Researcher: The target is the ribosomal processing cysteine protease Prp from Eubacteriaceae: MIQINVWEDEEQKIKKFLVKGHAGYGEEGWDIVCSAVSALTIATLNGLTEYVSIPLDIEIEDGYVYCAITTKMSKLQTIQSQAILQTMKLAFENIVDEYGEYVKMDKMKI

The starting antibody Fv, numbered sequentially along each chain, is: VH: QVQLVQSGAEVKKPGASVKVSCKASGYDFELYILHWVRQAPGQRLEWMGDITIDNGDTGYNQKFKGRVTITRDTSASTAYMELSSLRSEDTAVYYCARDADNTLDSWGQGTLVTVSS VL: DIVMTQSPLSLPVTPGEPASISCRSRQSLDRKVGPTFVAWYLQKPGQSPQLLIYKVSNRFSGVPDRFSGSGSGTDFTLKISRVEAEDVGVYYCFQNTKSPITFGGGTKLEIK

Predicted complex (target, then binder):
Amino acid sequence: MIQINVWEDEEQKIKKFLVKGHAGYGEEGWDIVCSAVSALTIATLNGLTEYVSIPLDIEIEDGYVYCAITTKMSKLQTIQSQAILQTMKLAFENIVDEYGEYVKMDKMKI
Amino acid sequence: QVQLVQSGAEVKKPGASVKVSCKASGYDFELYILHWVRQAPGQRLEWMGDITIDNGDTGYNQKFKGRVTITRDTSASTAYMELSSLRSEDTAVYYCARDADNTLDSWGQGTLVTVSS
Amino acid sequence: DIVMTQSPLSLPVTPGEPASISCRSRQSLDRKVGPTFVAWYLQKPGQSPQLLIYKVSNRFSGVPDRFSGSGSGTDFTLKISRVEAEDVGVYYCFQNTKSPITFGGGTKLEIK
């Protein structure tokens, strides 16, 4: 089971997220689900760090990715980062809709 | 073309205050953070603080102990830095600079502030 | 505050020859993930600083390709492959990886 947590402020802006676990059932071809979640997570981190160039509080270990925005951002960086993060959230929602027995997502308030 | 145009040189006495302006053009002023940096004669560049133009949030170097106030007027595309309780060691060239992706990519021409008896 | 130490303080160079400027931080500027925010500026006589290199090794728009940056951890280098007369001035390294922003002490490049 892959667990995804997304933390939003009162304006529904994503401030942090956690992706942990494994789909667990690689013998049945559901390794595609793990690969999809991992690729999306990595693409999001690269967009935030390389393109928007914001400092992030990041922890990466096997089966565990944590990301938090903890620094002041310009209006431009806020717009850019939210576009990236909201795209990630929408894609995760689609994966959960299709593969809900392997992936779960919870939305949390800050 | 990004331009930051600062107010002119100032001569002040110890204990006075100075307010330096920085007028931006050639880009969307509200989208960026703007910083203030000074350079005393023969000294390195020293960061004083910054302002998020959109919402007015500021950050300051603790070295100045609350003597620095940074503000902006978005309708005038202008930022301001006020330094109070001036001392002779505050004699420096004061710069504004635009923050693009955590780097100061455009600088004003500098404002010489001289503090003397 | 992260102290940035530059060497040499003065760098006389014959035109057409290479130049190398070193910047050392007291603490590692490596990040667990993401880029290191180290930059290099040139301040020509009577002018404000101008950006040359950002995020360690990226040339700013309009900067000639004879300028390059490299480094990691505590050690950063600016190189000029062939010095030209217009390159004279004071070079500063800069970091914004850890608050507050700090600058190096400067390296004065001169033509001899």

All structures and binding effects here are model predictions, and experiments might show otherwise.

The first mutant is heavy Y32L/N102T. Y32 in CDR-H1 rests against target L76, while N102 in CDR-H3 grazes S53, I54, P55 and Q77. What happens?

Modeller: Predicted affinity falls sharply, and the antibody cannot be placed with confidence. The aromatic ring may be needed against L76, but neither mutation is tested alone.

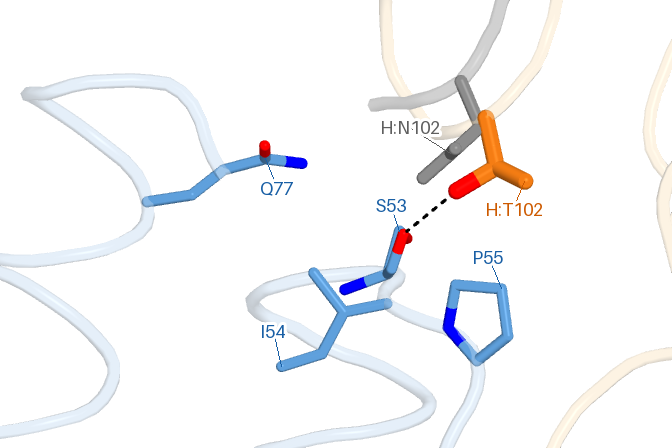
Heavy N102T is shown near target S53, I54, P55 and Q77, with the old side chain gray, the new one orange and the target blue. These views use one predicted model apiece and draw its polar contacts as dashes; some don't hold up in repeat predictions, and the text doesn't count them.

Researcher: What about light K55T? This CDR-L2 lysine hydrogen-bonds to target S53 and the backbone of E50.

Modeller: It is predicted to be neutral. The shorter threonine makes no lasting contact, so those bonds seem to add little. K55 stays.

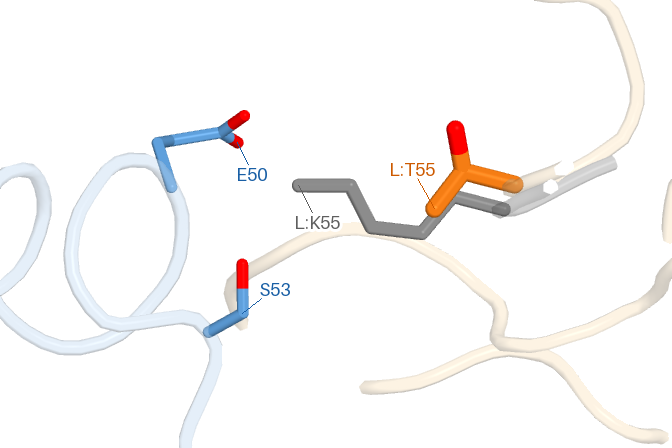
Light K55T is shown with target E50 and S53.

Researcher: Next is heavy L31F/Y32M. L31 lies against target K75 and L76, and its backbone hydrogen-bonds to S74 and L76. Y32 also touches L76.

Modeller: Predicted binding is far weaker, with no reliable binding pose. Both replacements are hydrophobic, so this helical patch probably demands a particular shape too. Either mutation could be responsible.

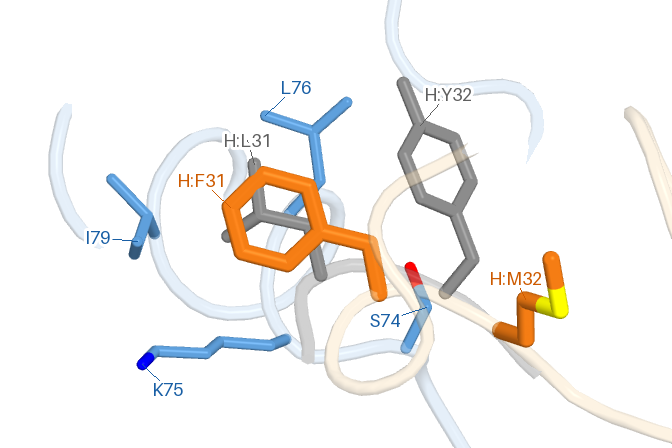
Heavy L31F/Y32M is shown with target S74, K75, L76 and I79.

Researcher: And heavy G59Q, where the CDR-H2 glycine just brushes target K72?

Modeller: Predicted affinity is essentially unchanged. Glutamine also only brushes K72. Heavy T52 and the backbone of heavy D57 gain hydrogen bonds to that lysine, to no evident benefit, and the mutation is dropped.

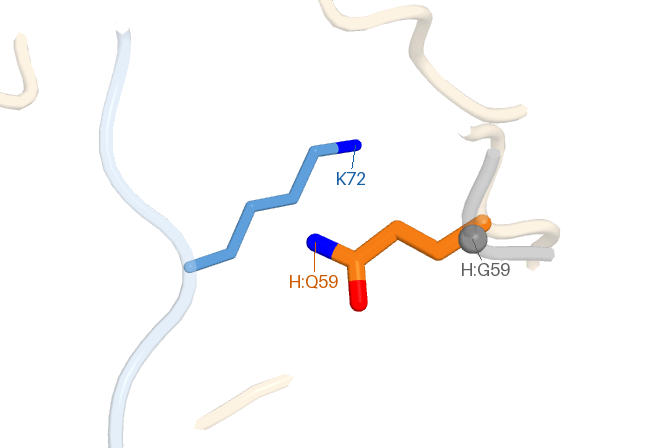
Heavy G59Q is shown with target K72.

Researcher: Heavy D101 in CDR-H3 sits against target S53. How does D101T fare?

Modeller: It is expected to make little difference. Threonine keeps the contact, which suggests that a negative charge is not essential here. The parent is unchanged.

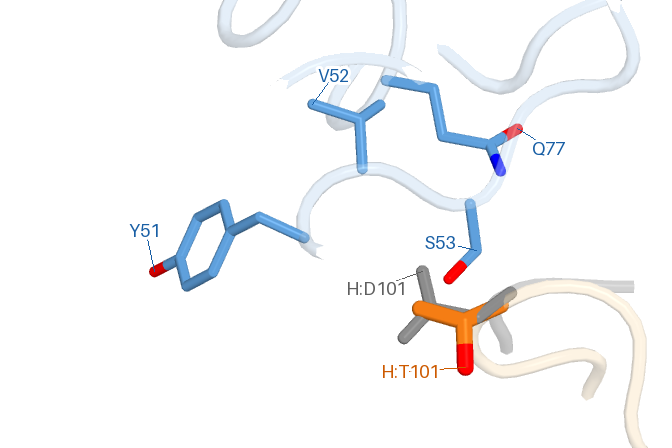
Heavy D101T is shown with target Y51, V52, S53 and Q77.

Researcher: Heavy D101E/N102Q lengthens both the aspartate against target S53 and the asparagine that skims the S53 to P55 stretch and Q77. What does that do?

Modeller: Predicted affinity rises, and this becomes the parent. E101 still meets S53, while Q102 now settles against P55. An extra methylene plausibly brings the proline ring within reach, though the credit belongs to the pair.

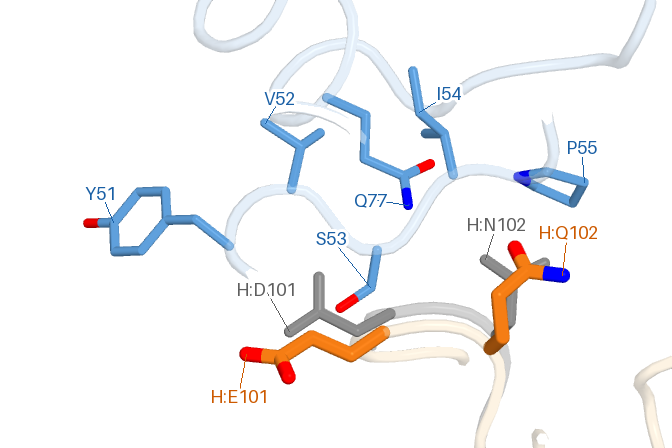
Heavy D101E/N102Q is shown with target Y51, V52, S53, I54, P55 and Q77.

Researcher: What of light F37T? The CDR-L1 phenylalanine leans on target S53.

Modeller: It is predicted to be deleterious. Threonine loses that contact, and heavy E30 and D54 lose their salt bridges to target K75. The ring may help set the orientation of the whole Fv, so it stays.

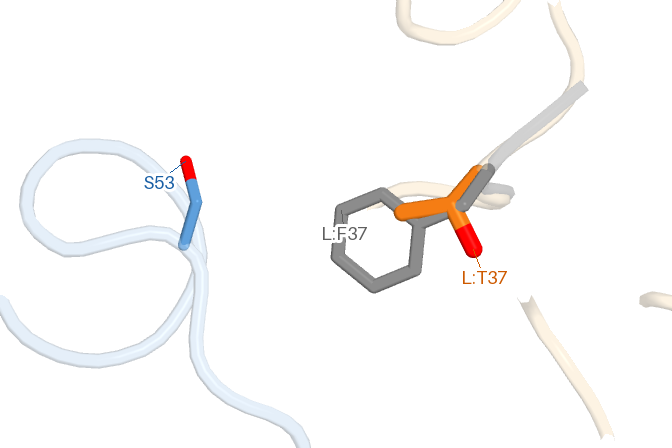
Light F37T is shown with target S53.

Researcher: Now heavy L31I/T52Y. L31 has its contacts with target S74, K75 and L76, while T52 in CDR-H2 lightly touches K72, M73 and S74.

Modeller: This is expected to reduce affinity greatly. I31 keeps its contacts with K75 and L76 but loses the backbone bond to S74. Y52 presses against K72, M73 and S74, and heavy D57 gains a salt bridge to K72. However, heavy I33 and D50 let go of K72, and heavy D54 loses its bridge to K75. Tyrosine may crowd the loop, or the branching of isoleucine may shift CDR-H1.

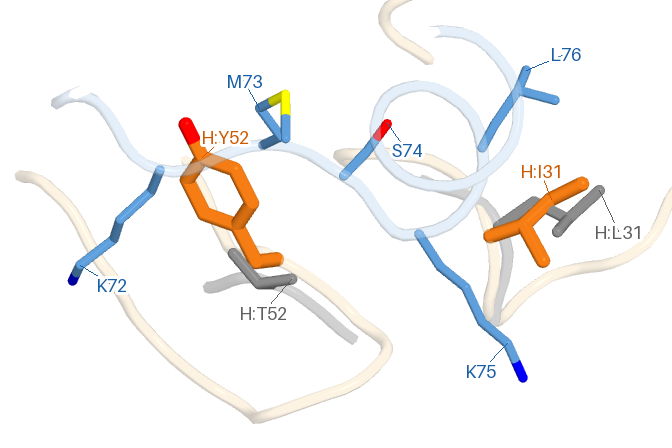
Heavy L31I/T52Y is shown with target K72, M73, S74, K75 and L76.

Researcher: What if that leucine against target K75 and L76 is changed alone, as heavy L31K?

Modeller: Predicted binding is much weaker. Both backbone hydrogen bonds survive, but the side-chain packing disappears. Elsewhere, light F37 gains contact with target P55 and light P35 loses it with E50. Leucine's nonpolar fit probably matters, and a positive charge beside K75 may add to the cost.

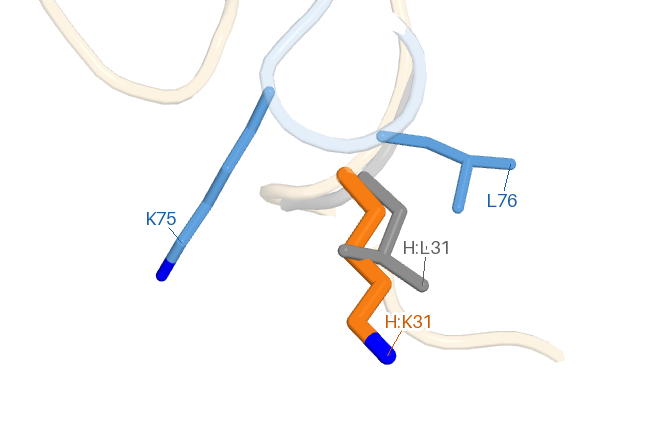
Heavy L31K is shown with target K75 and L76.

Researcher: In the current parent, light R31 in CDR-L1 only grazes target T49, I54, P55 and L56. How about R31Y?

Modeller: It is expected to enhance affinity, and it is carried forward. Tyrosine lies against P55. A flat aromatic ring likely suits proline better than a flexible, charged arginine does.

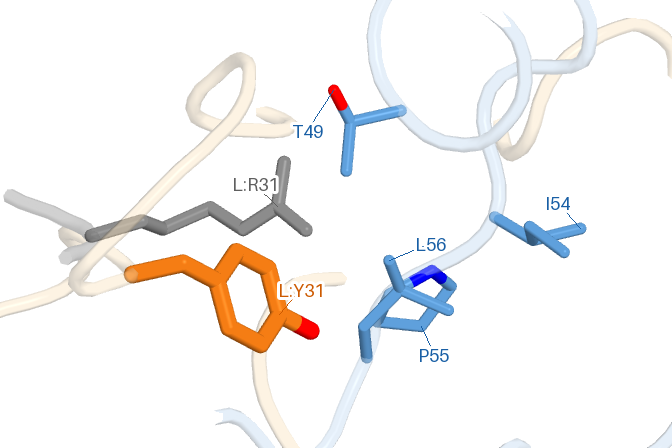
Light R31Y is shown with target T49, I54, P55 and L56.

Researcher: The next mutant combines heavy D54E with light K55L. D54 in CDR-H2 touches target K75 and forms a salt bridge with it, and light K55 hydrogen-bonds to S53.

Modeller: Predicted affinity falls. E54 still touches K75 but without the bridge, and L55 hardly reaches S53. Light V33 gains a backbone bond to target L56, light P35 moves from T49 to S53 and I54, and heavy Q102 and light F37 lose their contacts. Since K55T is tolerated, the longer acid is a suspect, but leucine could also cause the shift.

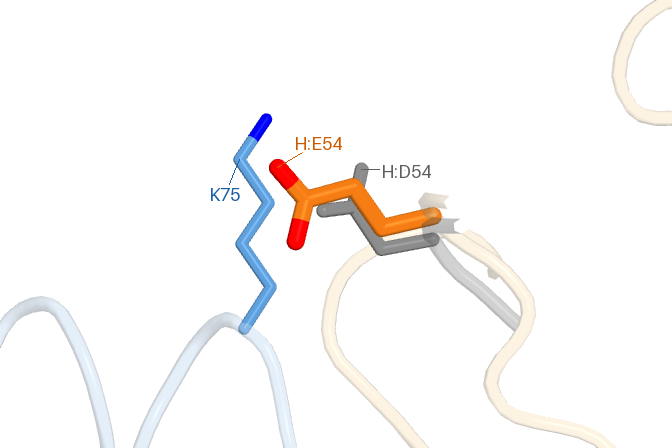
Heavy D54E is shown with target K75.

Researcher: Heavy A100 in CDR-H3 has no consistent contact with the target. What does A100K do?

Modeller: It is predicted to be neutral and is not kept. Lysine finds no partner either, probably because the position is too far from the target.

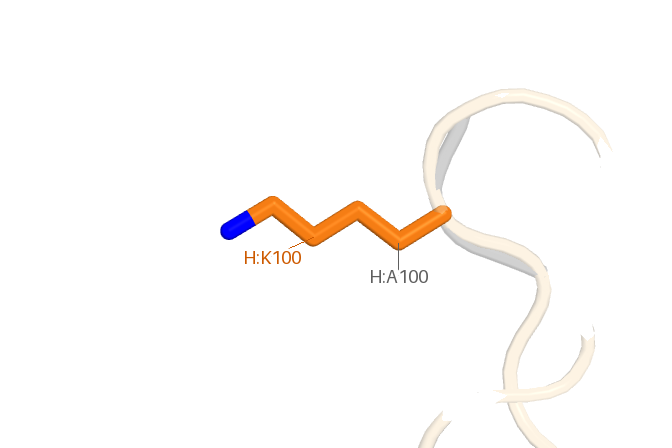
Heavy A100K is shown, with no target residue close enough to draw.

Researcher: Heavy Q102 and light Y31 both rest against target P55. What happens with heavy Q102G and light Y31R together?

Modeller: The pair is expected to hurt badly. Glycine makes no stable contact, and arginine only skims I54, P55 and L56. Heavy E101 also loses the hydrogen bond it makes to S53 in this parent, while heavy T52 gains contact with K72. Leaving P55 poorly covered is a likely cause, though glycine may also loosen CDR-H3.

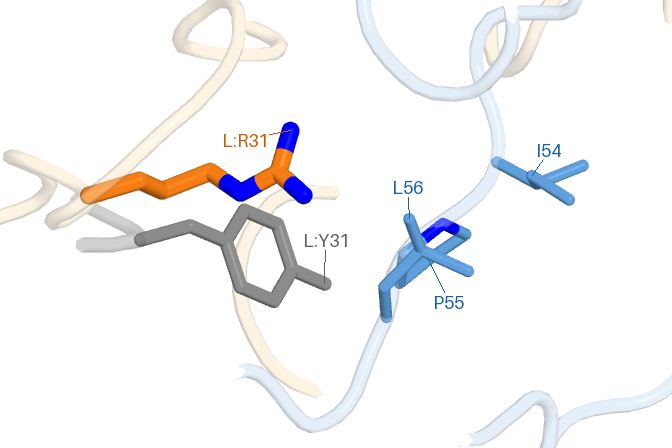
Light Y31R is shown with target I54, P55 and L56.

Researcher: Consider heavy E101S with light P35Y. E101 touches and hydrogen-bonds to target S53, and P35 in CDR-L1 sits against T49.

Modeller: Predicted binding is weaker, so the parent stands. S101 bonds to the backbone of V52 instead. Y35 contacts T49 and E50 and hydrogen-bonds to E50, and light Y31 gains contact with L56. Those additions do not explain the decline; losing the hold on S53 or the rigidity of proline might.

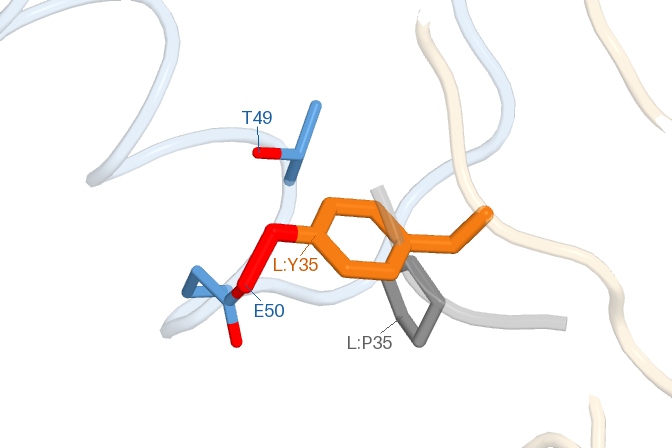
Light P35Y is shown with target T49 and E50.

Researcher: And heavy G59E, at the glycine on the fringe of target K72?

Modeller: Predicted affinity stays about level, so glycine remains. Glutamate does form a salt bridge with K72, but that lysine already pairs with heavy D50, and another partner may add little.

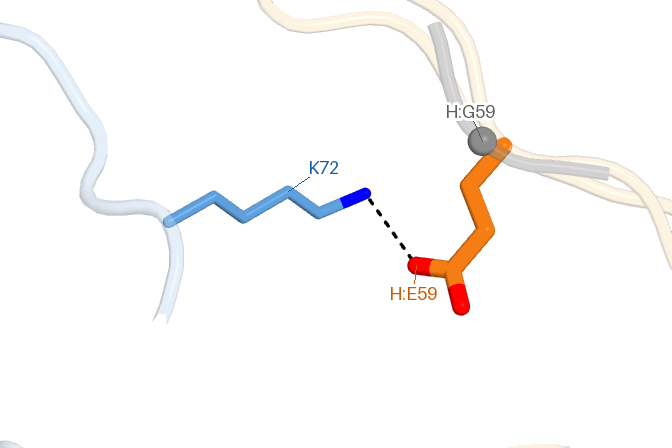
Heavy G59E is shown with target K72.

Researcher: Which design comes out best overall?

Modeller: The one carrying heavy D101E/N102Q and light R31Y. Its predicted binding is far stronger than that of the starting antibody, with moderate confidence in the modelled interface.

Its sequence is: VH: QVQLVQSGAEVKKPGASVKVSCKASGYDFELYILHWVRQAPGQRLEWMGDITIDNGDTGYNQKFKGRVTITRDTSASTAYMELSSLRSEDTAVYYCARDAEQTLDSWGQGTLVTVSS VL: DIVMTQSPLSLPVTPGEPASISCRSRQSLDYKVGPTFVAWYLQKPGQSPQLLIYKVSNRFSGVPDRFSGSGSGTDFTLKISRVEAEDVGVYYCFQNTKSPITFGGGTKLEIK

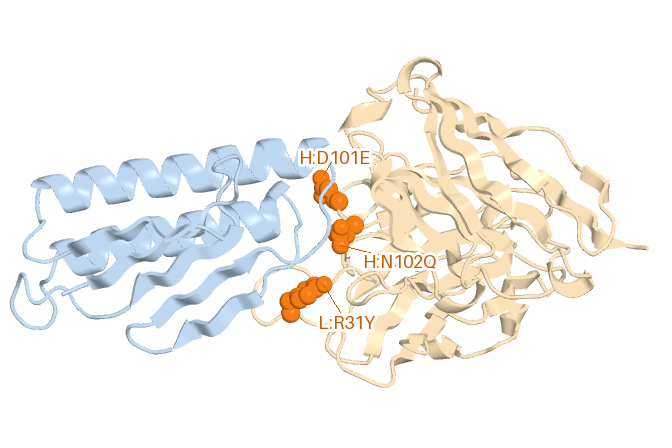
The final complex is shown with the target pale blue, the antibody pale orange and the changed side chains as orange spheres.

Researcher: What does this target want from a binder?

Modeller: The predictions favor a close hold on two patches. Around target S53 and P55, they favor an aromatic ring at light 31 and the longer polar pair, heavy E101 and Q102, with light F37 kept against S53.

From target K72 to L76, they favor leucine at heavy 31 for its nonpolar fit. They also favor retaining heavy Y32 against L76 and the short acid D54 at K75, although both are changed only in combinations. Heavy I33 and D50 hold K72 but are never varied.

The predictions argue against lysine at heavy 31, a small side chain at light 37 and uncovering P55, and less certainly against bulk at heavy 52. Extra polar contacts to K72 bring no predicted gain, so a new hydrogen bond or salt bridge alone is weak evidence of a better design.